Target, the ribonuclease E inhibitor RraB: MTQTLNRLRKLQITDDEELKLEYFFYTNTQNKAAQLAAEMEKLHYTVKHGVSAGDKNLFIVTGWTTRMKMSDEIVRKWTNKMCETGYIFDCEFDGWETNPDQDDSE

Starting minibinder: NRLRDFLERYGLAEYGEKSVEELASMSSSELRGLYEISAAKGKVSDYADFRDEFLAAVEEALQ

The predicted pose of the binder on its target:
Amino acid sequence: MTQTLNRLRKLQITDDEELKLEYFFYTNTQNKAAQLAAEMEKLHYTVKHGVSAGDKNLFIVTGWTTRMKMSDEIVRKWTNKMCETGYIFDCEFDGWETNPDQDDSE
Amino acid sequence: NRLRDFLERYGLAEYGEKSVEELASMSSSELRGLYEISAAKGKVSDYADFRDEFLAAVEEALQ
Repeated sequence: MTQTLNRLRKLQITDDEELKLEYFFYTNTQNKAAQLAAEMEKLHYTVKHGVSAGDKNLFIVTGWTTRMKMSDEIVRKWTNKMCETGYIFDCEFDGWETNPDQDDSE
Repeated sequence: NRLRDFLERYGLAEYGEKSVEELASMSSSELRGLYEISAAKGKVSDYADFRDEFLAAVEEALQ
């Protein structure tokens, strides 16, 4: 179980809870970032991309998924899919975060 | 104080001019940006560790 899932369990978020996940990728060109962003839009995820705050030669791709259950299996499979997608587009998946106090307008 | 020590440890001393309330109200995107700055300086390599340390320091400062 990831450190983020452990934190959710401490807040009593059960594995049947459905949340959007904030995802993060990094890559070394704007074109690769834009191509991955288009792929995320096909999944109906929100997405933005731009220059990393820490390195002008690094680009972030980030956004929010659709809602999914917070079970270990579902999140693990999703993480594997994100890693595979990142590999295809030469973008490094750097994990996910979430907010237990989400509403539908996010 | 713990928050100032955090900012110095992670190479973010320039953010010491911000109030505790300003730091506590940062969006997840803004906090990720601080992590990126710190990571580029080689001060951290795991966002979850960075976030947890930041939240603990802010919580203490708000007391």

Every structure and outcome here is a computed prediction, with no experimental check.

## Design 1

Does Leu31Ile improve complementarity with the target?

Result: No, predicted binding worsens. Leu31, in binder helix 4, has no lasting target contact, yet isoleucine leaves the complex uncertain. The contacts do not explain why. The starting sequence remains the working design.

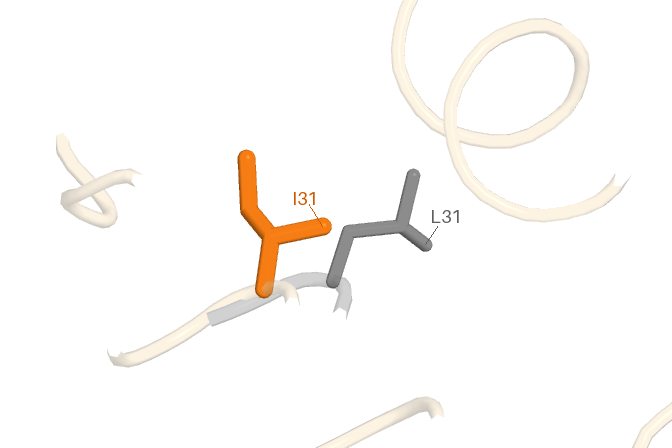
Leu31Ile, with no target residue near enough to draw; close-ups show old side chains gray, new ones orange and target residues blue. Each close-up shows one of several predicted models, with close polar atoms joined by dashes; the discussion ignores those that don't recur across predictions.

## Design 2

What is the expected binding outcome of Arg32Asn?

Result: Probably much diminished binding. Arg32, in helix 4, rests against target Phe24, hydrogen-bonds to Tyr26 and forms a salt bridge with Asp94. Asparagine yields no reliable complex, perhaps because it lacks both reach and charge.

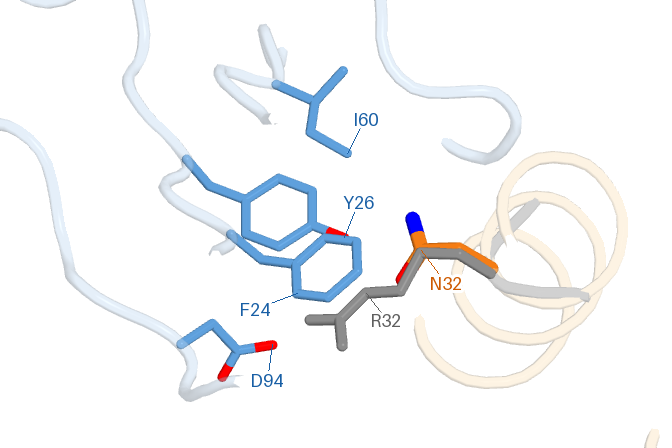
Arg32Asn overlaid on the earlier pose, with target Phe24, Tyr26, Ile60 and Asp94.

## Design 3

Is Tyr47Arg harmful or helpful to the complex?

Result: Very harmful, the prediction says. Tyr47, in helix 5, lies against target Glu97. Arginine could in principle pair with that acid, but no dependable arrangement emerges, suggesting that the ring's fit matters more than charge.

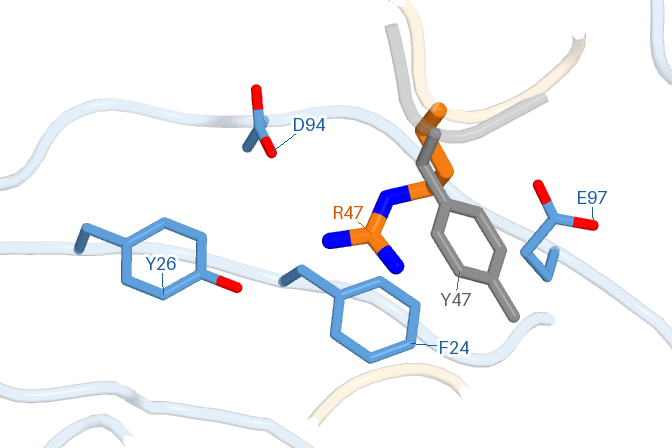
Tyr47Arg overlaid on the earlier pose, with target Phe24, Tyr26, Asp94 and Glu97.

## Design 4

How should Tyr47Asn bind relative to the working design?

Result: Binding is likely to be severely impaired. The binder's placement becomes uncertain, plausibly because a small amide cannot replace the broad surface tyrosine offers target Glu97.

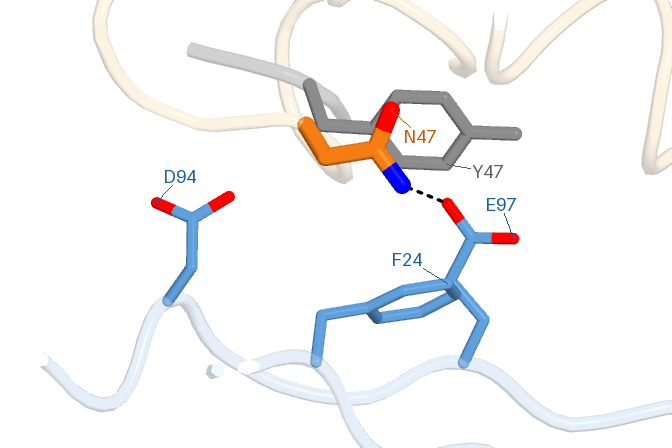
Tyr47Asn with target Phe24, Asp94 and Glu97.

## Design 5

Does Lys18Phe + Ser38Ala give better affinity than the working design has?

Result: No, far poorer predicted affinity. Neither Lys18, in a binder loop, nor Ser38, in helix 4, consistently touches the target. The variant has no convincing bound structure, a loss that cannot be traced to contacts or to either substitution alone.

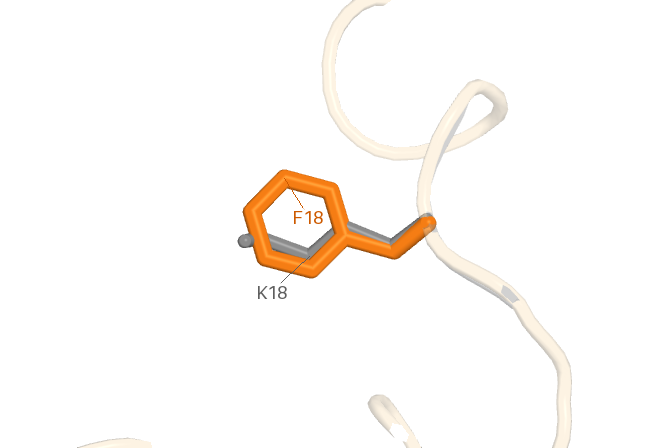
Lys18Phe overlaid on the earlier pose, with no target residue within drawing range.

## Design 6

Should I prioritize Arg32Gln when choosing binders to make?

Result: No, expected binding falls sharply. Glutamine is longer than asparagine, yet the complex is again unresolved. Neither amide can form a salt bridge with target Asp94, and both probably cover Phe24 less well than arginine.

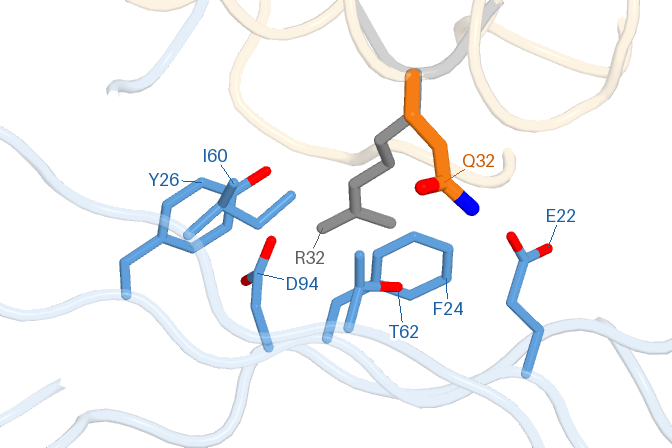
Arg32Gln overlaid on the earlier pose, with target Glu22, Phe24, Tyr26, Ile60, Thr62 and Asp94.

## Design 7

Does Leu55Glu improve complementarity with the target?

Result: Yes, modelled binding improves. Leu55, in helix 5, has no regular partner, whereas glutamate forms a salt bridge with Arg7 on a target helix. Binder Arg51 also settles against Arg7, and the new acid may ease the repulsion between them. This becomes the working design.

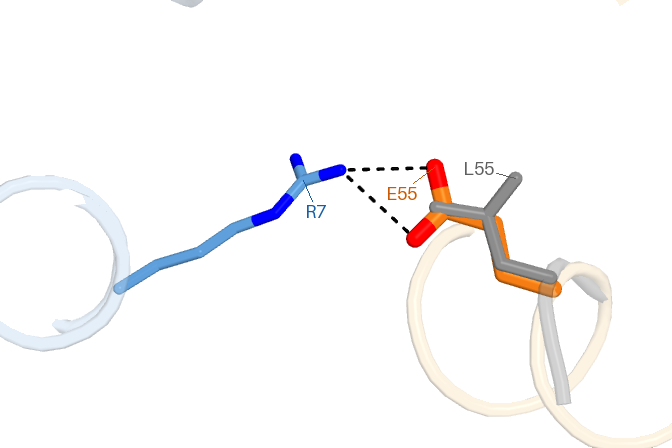
Leu55Glu with target Arg7.

## Design 8

What is the expected binding outcome of Arg51Lys?

Result: Probably much weaker binding. Arg51, in helix 5, packs against target Arg7 and Glu97 and forms a salt bridge with the latter. Lysine keeps only the bridge. Binder Glu55 also loses target Arg7, and binder Asp52 its hydrogen bond to Gln3. In this sequence, those losses seem to outweigh new hydrogen bonds from binder Ser28 and Ser29 to target Glu22 and Lys48, respectively.

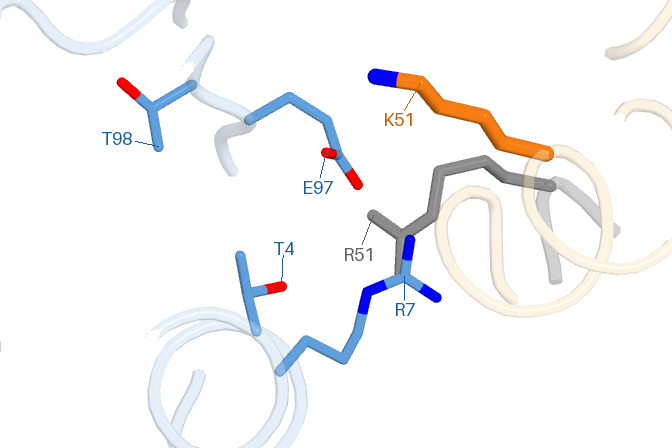
Arg51Lys with target Thr4, Arg7, Glu97 and Thr98.

## Design 9

Is Tyr10Asn harmful or helpful to the complex?

Result: It is predicted to be very harmful. Neither residue at this position in binder helix 1 engages the target, so contacts offer no explanation. The ring may support the binder's own fold.

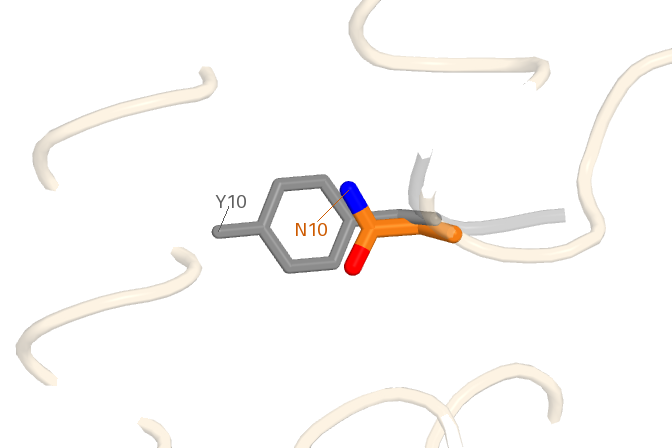
Tyr10Asn, with no target residue close enough to show.

## Design 10

How should Glu55Lys bind relative to the working design?

Result: Binding is likely impaired. Lysine gives up the salt bridge to target Arg7 and finds no replacement, while binder Arg51 stops packing there. Binder Ser28 and Ser29 gain hydrogen bonds to target Glu22 and Lys48, apparently too little compensation here. Glu55 stays.

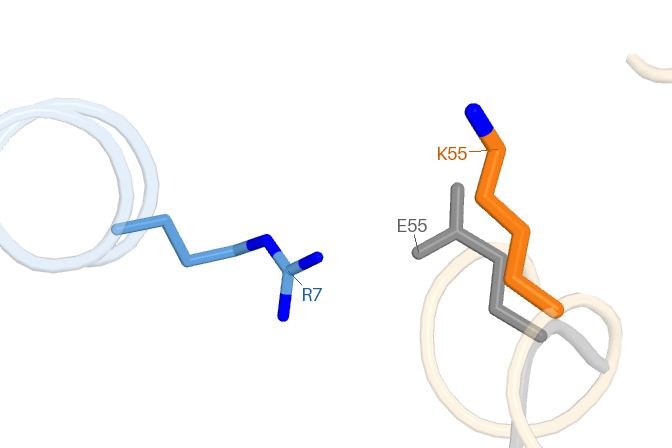
Glu55Lys with target Arg7.

## Design 11

Does Ala40Val give better affinity than the working design has?

Result: No, computed affinity is far poorer. Ala40, in helix 4, sits against Gly54 in a target loop. With valine the binding geometry is doubtful; a branched side chain may be too bulky so near the target's backbone.

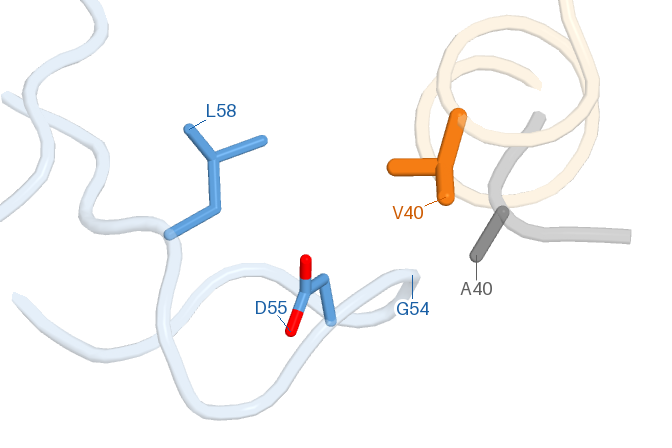
Ala40Val with target Gly54, Asp55 and Leu58.

## Design 12

Should I prioritize Tyr47Trp?

Result: No, predicted binding drops steeply. Tryptophan is aromatic but, like arginine and asparagine, gives no trustworthy complex. The site beside target Glu97 appears to need tyrosine's particular shape, or perhaps its hydroxyl.

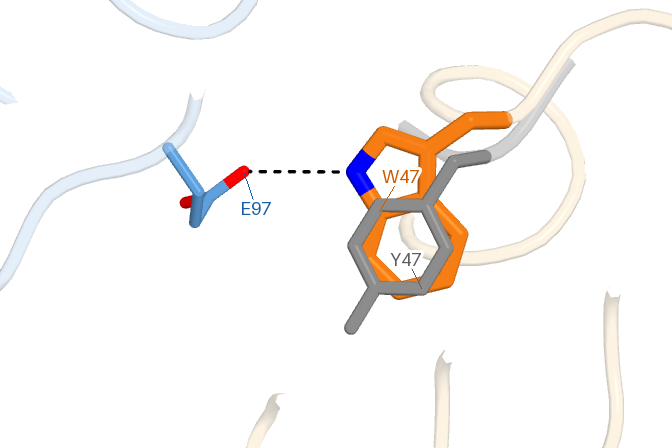
Tyr47Trp with target Glu97.

## Design 13

Does Arg51Asp improve complementarity with the target?

Result: No, modelled binding worsens greatly, with no clear bound arrangement. Aspartate removes the like-charge pairing with target Arg7, but presumably turns the attraction to Glu97 into repulsion.

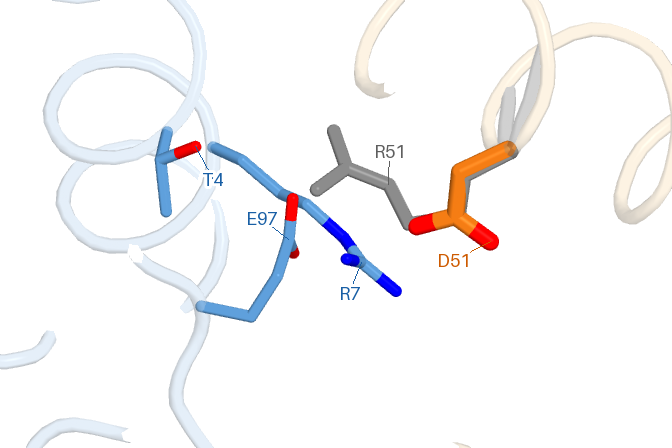
Arg51Asp overlaid on the earlier pose, with target Thr4, Arg7 and Glu97.

## Design 14

What is the expected binding outcome of Leu31Ile + Arg51Lys?

Result: Probably improved binding, although each substitution fared poorly alone. Ile31 has no persistent target contact. As in design 8, Lys51 keeps the bridge to target Glu97, the serine hydrogen bonds appear, and binder Asp52 and Glu55 lose target Gln3 and Arg7. This time binder Tyr47 also packs against target Phe24. Ile31 may adjust how the helices sit, favoring that contact when lysine is present. The pair enters the working design.

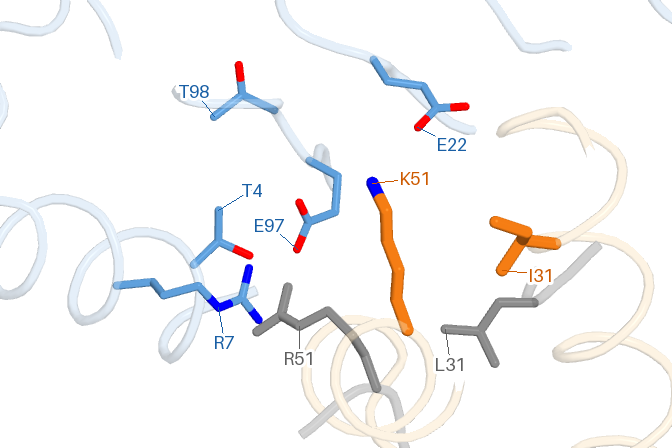
Leu31Ile + Arg51Lys with target Thr4, Arg7, Glu22, Glu97 and Thr98.

## Design 15

Is Glu55Lys harmful or helpful to the current complex?

Result: Helpful, according to the prediction. Unlike in design 10, Glu55 has no salt bridge left to lose. Lys55 finds no stable partner either, but binder Ala48 now packs against target Arg7, and binder Asp49 forms a salt bridge with target Lys10. These gains seem to outweigh binder Lys51 approaching the like-charged Arg7. The benefit looks indirect, and Lys55 joins the working design.

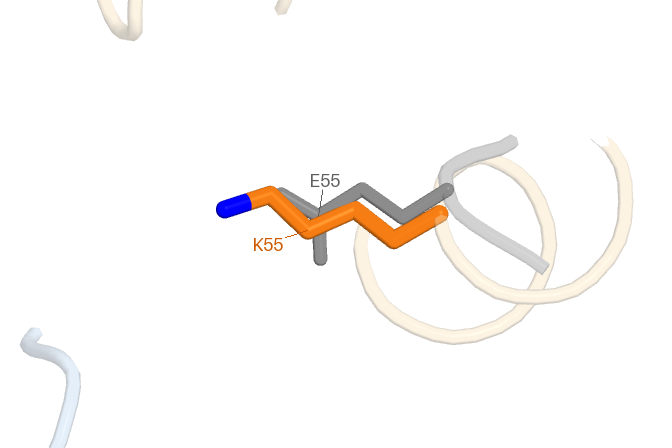
Glu55Lys, with no target residue near enough to draw.

## Design 16

How should Ser28Thr + Lys51Val bind relative to the working design?

Result: Binding is likely to be far worse, and the complex is poorly defined. Ser28, in helix 4, hydrogen-bonds to target Glu22. Lys51 packs against and pairs with target Glu97, and hydrogen-bonds to the Thr98 backbone. Valine cannot supply those polar contacts, while threonine keeps a hydroxyl but adds bulk. Their separate effects are unknown.

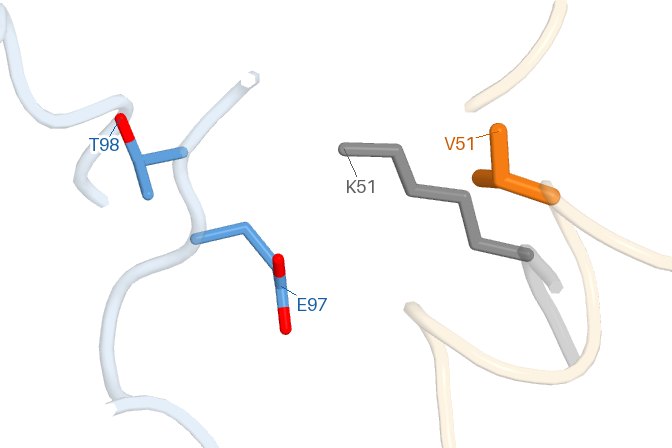
Lys51Val with target Glu97 and Thr98.

## What the predictions favor

Design 15 is the best overall, carrying Leu31Ile + Arg51Lys + Leu55Lys, and is predicted to bind far better than the starting minibinder.

Final sequence: NRLRDFLERYGLAEYGEKSVEELASMSSSEIRGLYEISAAKGKVSDYADFKDEFKAAVEEALQ

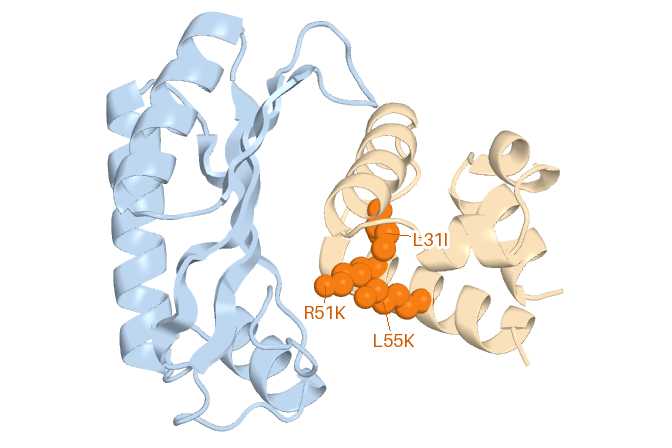
The final complex, with the target pale blue, the binder pale orange and side chains that differ from the start as orange spheres.

On binder helix 4, the predictions favor arginine at 32, whose length and charge serve Phe24, Tyr26 and Asp94 on the target's strands. Ser28 and Ser29 offer hydroxyls to target Glu22 and Lys48. Binder Glu36, never varied, hydrogen-bonds to target Tyr26 and the Ala53 backbone. Binder Ile37 and a small Ala40 fit against the target loop at Ala53 and Gly54.

On helix 5, they favor tyrosine at 47, against target Phe24 and Glu97, and a long, positive side chain at 51 for Glu97. The target's basic helix is met by binder Ala48, packing against Arg7, and by acids: Asp49 pairs with Lys10, and Asp52 with Arg7 and Lys10.

The choices at binder positions 31, 51 and 55 depend on one another: Arg51 does better with Glu55, while Lys51 succeeds alongside Ile31 and then prefers Lys55. The predictions argue against amides at 32, replacing Tyr47, extra bulk at 40 and an acid at 51. They also caution against treating residues away from the interface, such as binder Tyr10, as free to change.